The target is large ribosomal subunit protein uL22c from Pentapetalae.

Target sequence: MLKKKKKNKKKEVYALGQYISMSAHKVRRVIDQIRGRSYEETLMILELMPYRACYPIFKLVYSAAANASYNRDSNKTNLIISKAEVNEGTTVKKLKPRARGRSYPIKRPTCHINIVVKDISLDK

Starting antibody Fv, with heavy (HC) and light (LC) chains each numbered sequentially: VH: QVQLQQSGPELEKPGASVKISCKASGYTSTRYNVNWVKQSHGKSLEWIGLISINSGYASYNQKFRGKATLTVDKSSSTAYMDLLSLTSEDSAVYFCARYDSMDTDKEYWGSGTPVTVSS VL: DIELTQSPAIMSASPGEKVTMTCSASSSLYGIHWYQQKSGTSPKRWIYDTSNLDSGVPGRFSGSGSGNSYSLTISSVEAEDDATYYCQQEDTLPFTFGSGTKVEIK

In silico complex, binder last:
């Protein structure tokens, strides 16, 4: 068992958001802007851009960085967004009450968001 | 309901600085952002930058780095823009516009602050 | 920076005519906003996120498009539509505006 096989997993910390009640399109709009950026720049962008999708992404980025800092003793100033991916999730069906006592389904898109942060100080 | 009140017209000499204010009245959220926009006479709109009232983080159009400085006073819900080293090319109407980062369906504009730089 | 090119720069129309103006982006966008500005006033957001009419905007206005090409259409112009219309992108910092289309109603 070589310690080298686990080196990449220790450098990267991820946060996964599943079944987020938002279309992948709306999330991808924001995700495309943060991929490859520093942690600090990413938080600034997520606070400033005028999209509801920024909130769940901000929470995931913040969580990934907090985990890197707390569990890996990483300095947040050395973190970059090494991966930012969004995939379509299942459509959540809801029954909306209607006239005549009937309900009919409405469909709500969901998505899954994967954020990976990497400590660039460990590349050496 | 929400109104943005900008400071009044400015007449300045070349090389001077000016500070323009933009104050929100009425309902305000804890997380809103202020855009600053320049409109020269007879020309299109130029985005100067934006600043978060909550955090004070700002992003600038590179064209305005070194010309404009954005600041906020969170306690008074007032955003400020300083224009430095004025030239005649800075003569314009300057607008502020506000949106809630959590409810982007609403956007409010100030009436504009004319700035005139004498030759 | 993403450049937005509006066409035409100026157009004339008579009341009741259908008019269409375009906004072309130098890079593919997820959407754009449209602003209306009347002389001596501040801009007002008119259509947001490509096709959503802002509060109080008459139903004769519509927006469409995707990627690099967007349009604003007035199905039957009225005298109050005399204004300059600007497109804007907010997908990428720095935010940018188009050069505008001035609509003159005869």
């Amino acid at each position: 068992m070589l310690k080298k096989k686990k080196k990449n997993k220790k450098k990267e910390v991820y946060a996964l958001g599943q079944y987020i009640s938002m279309s992948a399109h709306k999330v991808r709009r924001v995700i495309d802007q943060i991929r490859g950026r520093s942690y600090e720049e990413t938080l600034m962008i997520l606070e400033l851009m005028p999209y509801r999708a920024c909130y769940p992404i901000f929470k995931l980025v913040y969580s990934a960085a907090a985990n890197a800092s707390y569990n890996r003793d990483s300095n947040k100033t050395n973190l970059i967004i090494s991966k930012a991916e969004v995939n379509e999730g299942t459509t959540v069906k809801k029954l909306k009450p209607r006239a005549r006592g009937r309900s009919y389904p409405i469909k709500r898109p969901t998505c899954h968001i994967n954020i990976v942060v990497k400590d660039i100080s460990l590349d050496k | 309901q929400v109104q943005l009140q900008q400071s009044g017209p400015e007449l300045e000499k070349p090389g001077a600085s000016v500070k323009i204010s933009c104050k929100a009245s009425g309902y305000t959220s804890t997380r809103y952002n202020v855009n600053w926009v320049k409109q020269s006479h007879g020309k299109s709109l130029e985005w100067i930058g934006l600043i978060s009232i909550n955090s004070g983080y700002a992003s600038y159009n590179q064209k305005f780095r070194g010309k404009a400085t954005l600041t906020v006073d969170k306690s008074s819900s007032t955003a400020y823009m300083d224009l430095l080293s004025l030239t005649s090319e800075d003569s314009a109407v300057y607008f502020c516009a506000r949106y809630d980062s959590m409810d982007t369906d609403k956007e409010y504009w100030g009436s504009g602050t004319p700035v005139t730089v004498s030759s | 920076d993403i450049e937005l090119t509006q066409s035409p720069a100026i157009m004339s129309a008579s009341p009741g005519e259908k008019v269409t103006m375009t906004c072309s982006a130098s890079s593919s966008l997820y959407g754009i906003h449209w602003y209306q500005q009347k002389s001596g006033t501040s801009p007002k957001r008119w259509i947001y996120d490509t096709s959503n009419l802002d509060s109080g905007v008459p139903g004769r206005f519509s927006g469409s498009g995707s990627g690099n090409s967007y349009s604003l259409t007035i199905s039957s112009v009225e005298a109050e539509d005399d204004a300059t219309y600007y497109c804007q992108q907010e997908d990428t910092l720095p935010f940018t505006f188009g050069s505008g289309t001035k609509v003159e109603i005869k």

The structures and binding effects described here are computed predictions, not measurements.

## LC position 91

True or false: LC D91W would boost predicted affinity. False; it falls far below that of the starting design. In CDR-L3, Asp91 forms a salt bridge with target Arg29 and a hydrogen bond with target Tyr51. Tryptophan cannot pair with that positive charge, which may be why no reliable pose emerges.

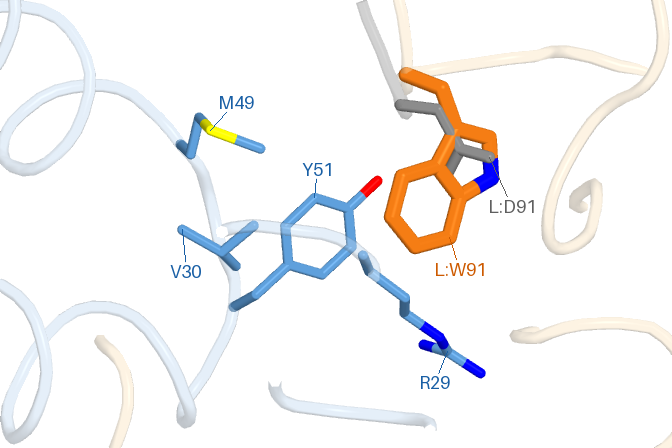
LC D91W near target Arg29 and Tyr51, with the old side chain gray, the new one orange and target residues blue. Throughout, dashed lines are the polar contacts of just the one model drawn; only those that persist from model to model count as bonds in the text.

## Three aromatics and a serine

Does HC L50Y/T104F with LC Y30W/T92S leave predicted binding better or worse? Far worse. The original residues rest against the target: HC Leu50 on Leu48, HC Thr104 on Pro50, LC Tyr30 on His25, Arg28 and Arg29, and LC Thr92 on Gln33. Larger rings could crowd these contacts, but the variant's placement is too uncertain to tell.

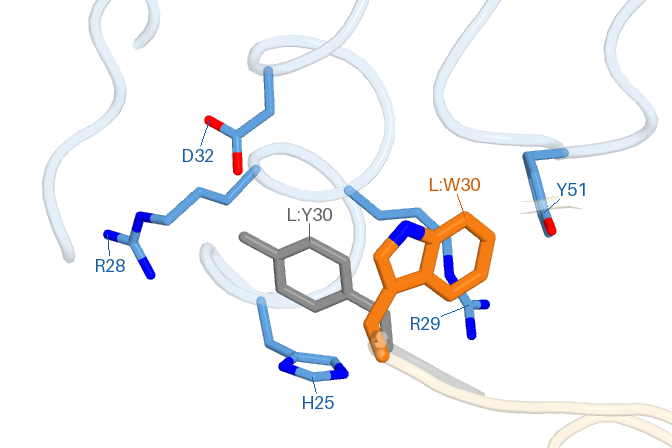
LC Y30W overlaid on the earlier pose, near target His25, Arg28, Arg29 and Asp32.

## Four polar replacements

Does HC N33T/S52N with LC D49S/T92S damage predicted binding? It does, severely. HC Asn33 hydrogen-bonds to the backbone of target Glu47 and Leu48, HC Ser52 bonds to Glu47, and LC Asp49 pairs with target Arg29. The replacements alter reach and remove a charge, and no dependable pose remains.

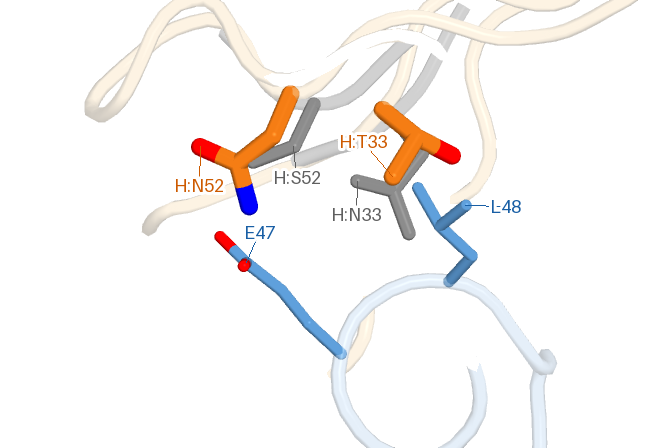
HC N33T/S52N overlaid on the earlier pose, near target Glu47 and Leu48.

## LC position 30

Suppose you order the LC Y30F variant: should you expect better or worse binding? Much worse, with no convincing pose. Phenylalanine keeps the CDR-L1 ring but lacks the hydroxyl, suggesting that tyrosine's hydrogen bond to target Asp32 matters.

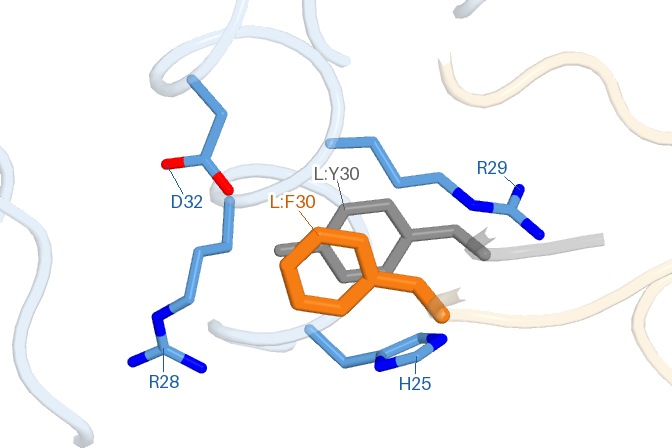
LC Y30F near target His25, Arg28, Arg29 and Asp32.

## HC position 52

Say we engineer in HC S52T: predicted gain, loss or no real change? A large loss. Ser52 in CDR-H2 sits against target Glu47 and hydrogen-bonds to it. Threonine also has a hydroxyl, so its extra methyl may be the obstacle, though there is no trustworthy pose to check.

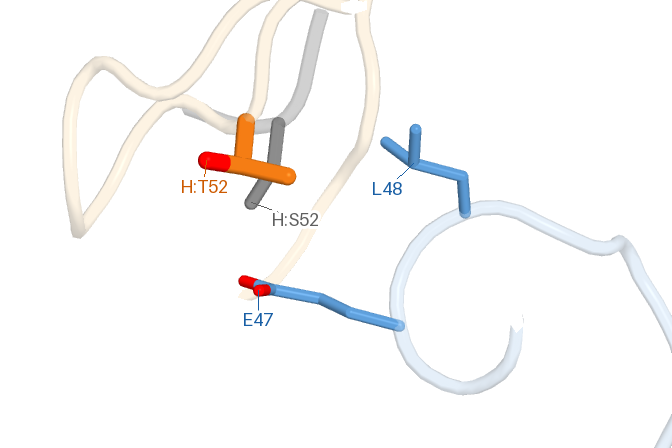
HC S52T overlaid on the earlier pose, near target Glu47 and Leu48.

## Changing side-chain lengths

True or false: HC R31S/S52G with LC G31F/D91E would raise predicted affinity. False; it plunges. HC Arg31 and LC Gly31 only graze the target. Glycine removes the HC Ser52 hydroxyl, while glutamate lengthens the LC acid facing target Arg29. Either could hurt, but the model cannot place this variant reliably.

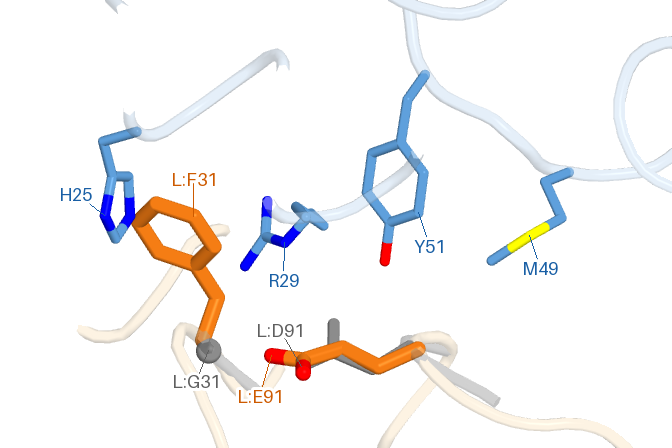
LC G31F/D91E overlaid on the earlier pose, near target His25, Arg29 and Tyr51.

## Around CDR-H2

Is modelled binding better or worse with HC R31H/L50R/S55F and LC E90D? Far worse, and the pose is unresolved. Phenylalanine cannot reproduce HC Ser55's hydrogen bond to target Glu47, arginine brings charge to a greasy contact with target Leu48, and aspartate shortens the LC side chain against target Pro50. Any could contribute.

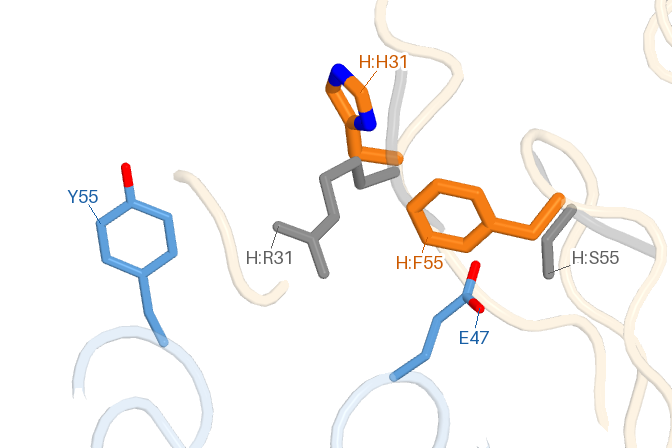
HC R31H/S55F overlaid on the earlier pose, near target Glu47 and Tyr55.

## Two tyrosines in CDR-L3

Does LC T92Y/F95Y harm predicted binding? It does, badly. Thr92 lies against target Gln33, and Phe95 against target Pro50. Added bulk at one or a hydroxyl at the other may fit poorly, but no credible pose settles which.

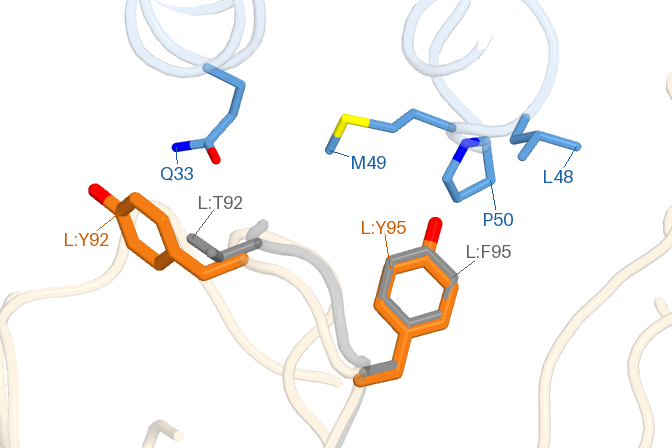
LC T92Y/F95Y overlaid on the earlier pose, near target Gln33 and Pro50.

## A phenylalanine and a methionine

If you order HC M102F with LC E90M, should you expect better or worse binding? Much better, making this the best design so far. In CDR-H3, Phe102 keeps methionine's contact with target Tyr55 and adds target Arg52, although HC Asp103 loses its salt bridge to that arginine. LC Met90 retains the contact with target Pro50 and the backbone hydrogen bond to Tyr51. An uncharged side chain may suit the proline better, but neither replacement is tested alone.

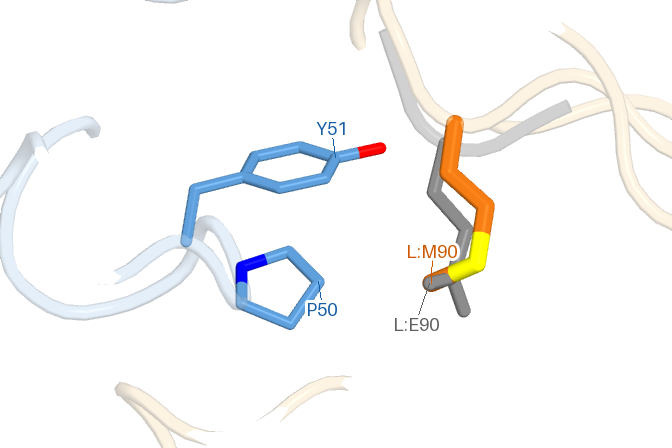
LC E90M near target Pro50 and Tyr51.

## Larger LC rings

Say we add LC Y30W/T92Y: gain, loss or no change in predicted binding? A loss against the best design so far. Trp30 preserves tyrosine's contacts, including the hydrogen bond to target Asp32. Tyr92 still touches target Gln33 but loses the hydrogen bond that Thr92 now makes there, a plausible cost.

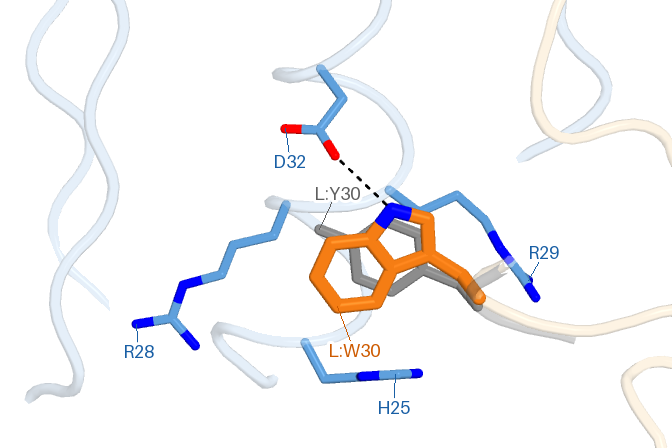
LC Y30W near target His25, Arg28, Arg29 and Asp32.

## Glutamines and aromatics

True or false: HC L50Q/Y57F/D103W with LC T92Q would improve predicted affinity. False; it goes down. HC Gln50 stays against target Leu48, and HC Trp103 gains contact with target Tyr51. However, HC Phe57 keeps target Met44 while losing Glu47, and LC Gln92 drops the hydrogen bond to target Gln33. New contacts from LC Leu93 apparently do not compensate.

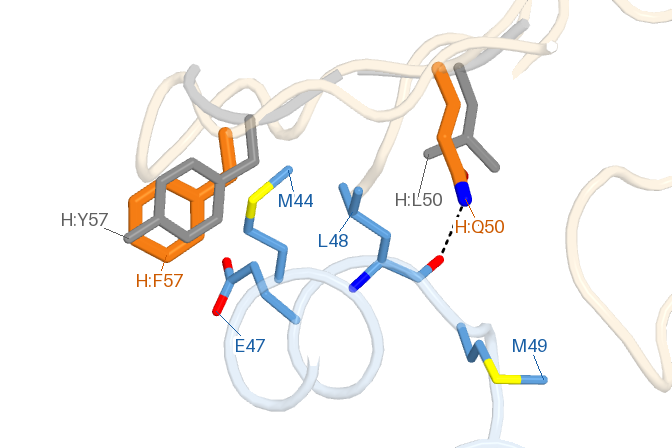
HC L50Q/Y57F near target Met44, Glu47 and Leu48.

## LC position 95

Does LC F95V leave predicted binding better or worse? Far worse. Phe95 only brushes target Pro50 in the best design so far, yet with valine the pose shifts and HC Asn33 loses its hold on target Glu47 and Leu48. The ring may support the binding site's shape where the two chains meet.

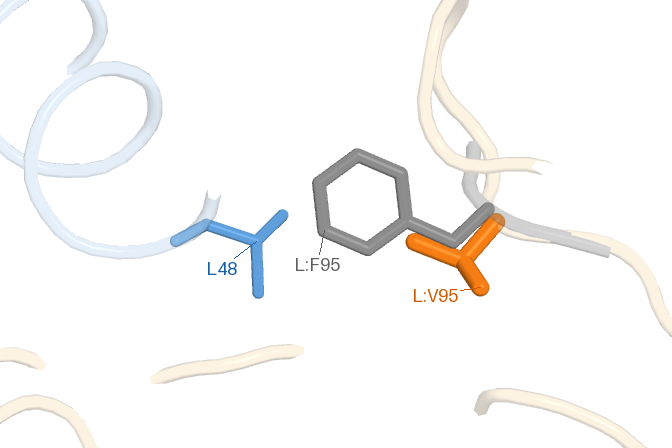
LC F95V near target Leu48, with the old binder overlaid on the new pose.

## Four contact positions

Does HC Y57F with LC Y30H/D49F/M90L damage modelled binding? It does, heavily, leaving no reliable pose. LC Phe49 cannot make aspartate's salt bridge to target Arg29, and LC His30 may fall short of target Asp32. The effects of the changes facing target Met44 and Pro50 cannot be separated from these.

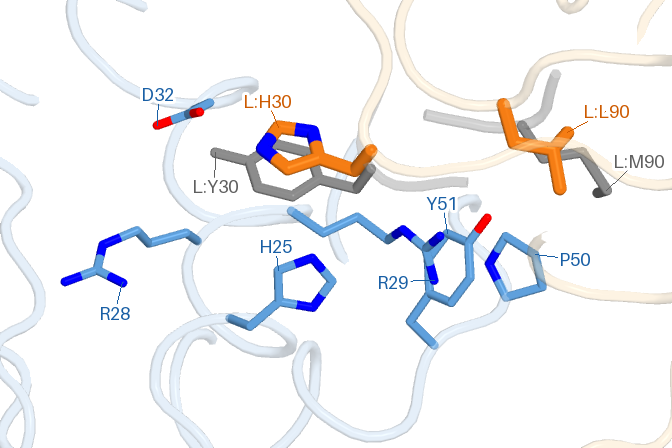
LC Y30H/M90L overlaid on the earlier pose, near target Arg29, Asp32, Pro50 and Tyr51.

## Two hydroxyl positions

Would an order of HC S52G with LC Y30F be expected to bind better or worse? Much worse, again without a dependable pose. The pair removes hydrogen-bond donors for target Glu47 and Asp32, consistent with the earlier single replacements at both positions.

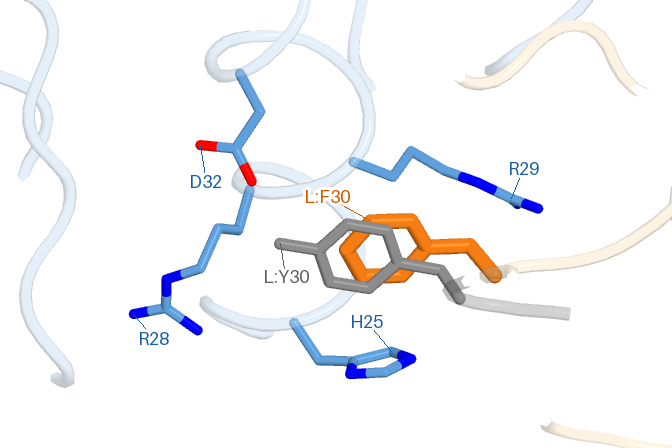
LC Y30F near target His25, Arg28, Arg29 and Asp32.

## HC position 58

Say we introduce HC A58S: predicted gain, loss or no real change? A gain, and it becomes the best design so far. Like alanine, this CDR-H2 serine only skims target Met44 and Leu48, so its own contacts do not explain the result. The benefit may be indirect: HC Tyr57 and LC Leu93 gain contact with target Leu48, and LC His33 hydrogen-bonds to target Tyr51.

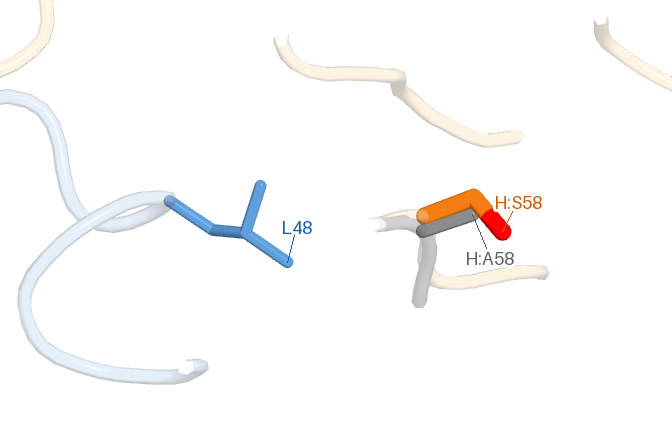
HC A58S near target Leu48.

## CDR-H1 and CDR-H3 together

True or false: HC N33K/Y99T/F102D/K106P would boost predicted affinity. True, and all four carry forward into the best design so far. Asp102 trades phenylalanine's contacts with target Cys54 and Tyr55 for contact with Arg52 and a hydrogen bond to its backbone. HC Asp103 gains a backbone hydrogen bond to target Pro50.

Lys33 keeps touching target Leu48 but gives up asparagine's hydrogen bonds, Thr99 largely leaves target Pro50, and position 106 makes no lasting contact before or after. A better-seated CDR-H3 may outweigh the losses, though no single replacement can take the credit.

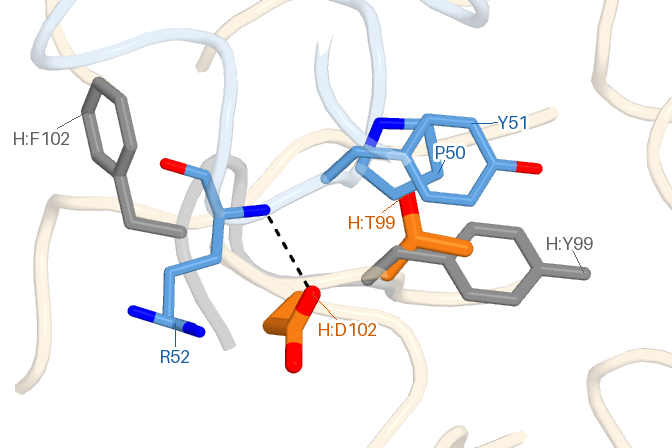
HC Y99T/F102D near target Pro50, Tyr51 and Arg52, with the old binder overlaid on the new pose.

## Near target Arg29 and Leu48

Is predicted binding better or worse with HC K33H/D103Y and LC G31N/T92S? Far worse. HC His33 gains a hydrogen bond to the backbone of target Glu47, HC Tyr103 gains one to target Arg29, and LC Asn31 touches little. Meanwhile, LC Asp91 loses its salt bridge to Arg29, and LC Ser92 loses threonine's bond to target Gln33. The tyrosine may be displacing a more valuable partner.

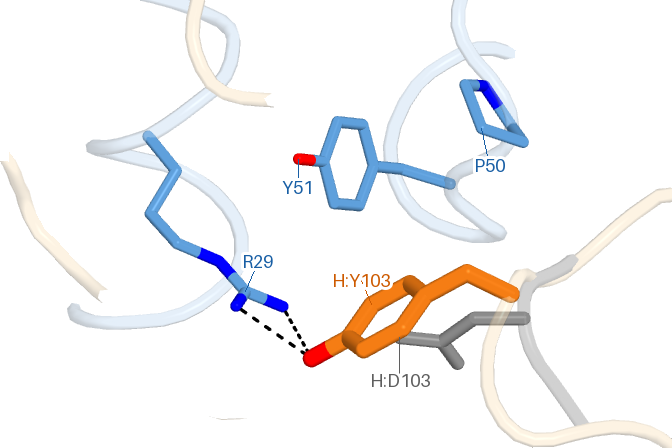
HC D103Y near target Arg29, Pro50 and Tyr51.

## What the predictions favor

The best design overall carries HC N33K/A58S/Y99T/M102D/K106P and LC E90M. It has a confidently modelled interface and is predicted to bind far better than the start.

Final sequence: VH: QVQLQQSGPELEKPGASVKISCKASGYTSTRYKVNWVKQSHGKSLEWIGLISINSGYSSYNQKFRGKATLTVDKSSSTAYMDLLSLTSEDSAVYFCARTDSDDTDPEYWGSGTPVTVSS VL: DIELTQSPAIMSASPGEKVTMTCSASSSLYGIHWYQQKSGTSPKRWIYDTSNLDSGVPGRFSGSGSGNSYSLTISSVEAEDDATYYCQQMDTLPFTFGSGTKVEIK

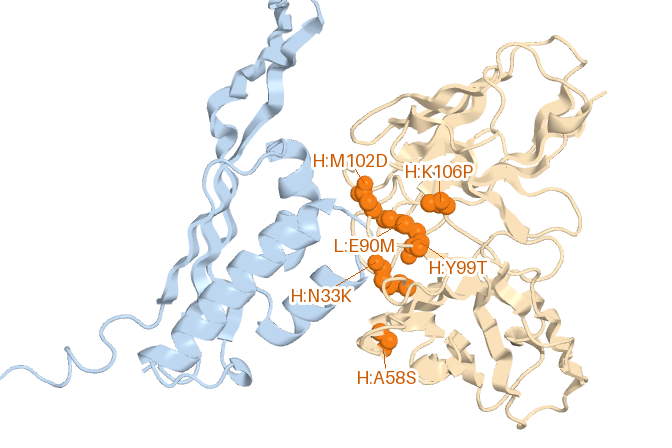
The final complex, with the target pale blue, the binder pale orange and side chains that differ from the start as orange spheres.

Along the target's Arg29 helix, the predictions favor aspartates at LC 49 and 91 for the arginine, tyrosine at LC 30 for Asp32, and threonine at LC 92 for Gln33. Target Glu47 is served by small hydroxyl side chains at HC 52 and 55, while HC Lys33, Leu50 and Tyr57 cover target Leu48 and Met44. Serine is preferred to alanine at HC 58.

Target Pro50, Tyr51 and Arg52 are held largely through backbone hydrogen bonds, involving HC Ser101, Asp102 and Asp103 and LC Met90, so loop shape probably matters as much as side-chain chemistry there.

The predictions argue against disrupting the Arg29 salt bridges, removing the LC Tyr30 hydroxyl, branching HC Ser52 or shrinking LC Phe95. Extra contacts from a large aromatic are no guarantee of better predicted binding, especially when established polar partners are lost.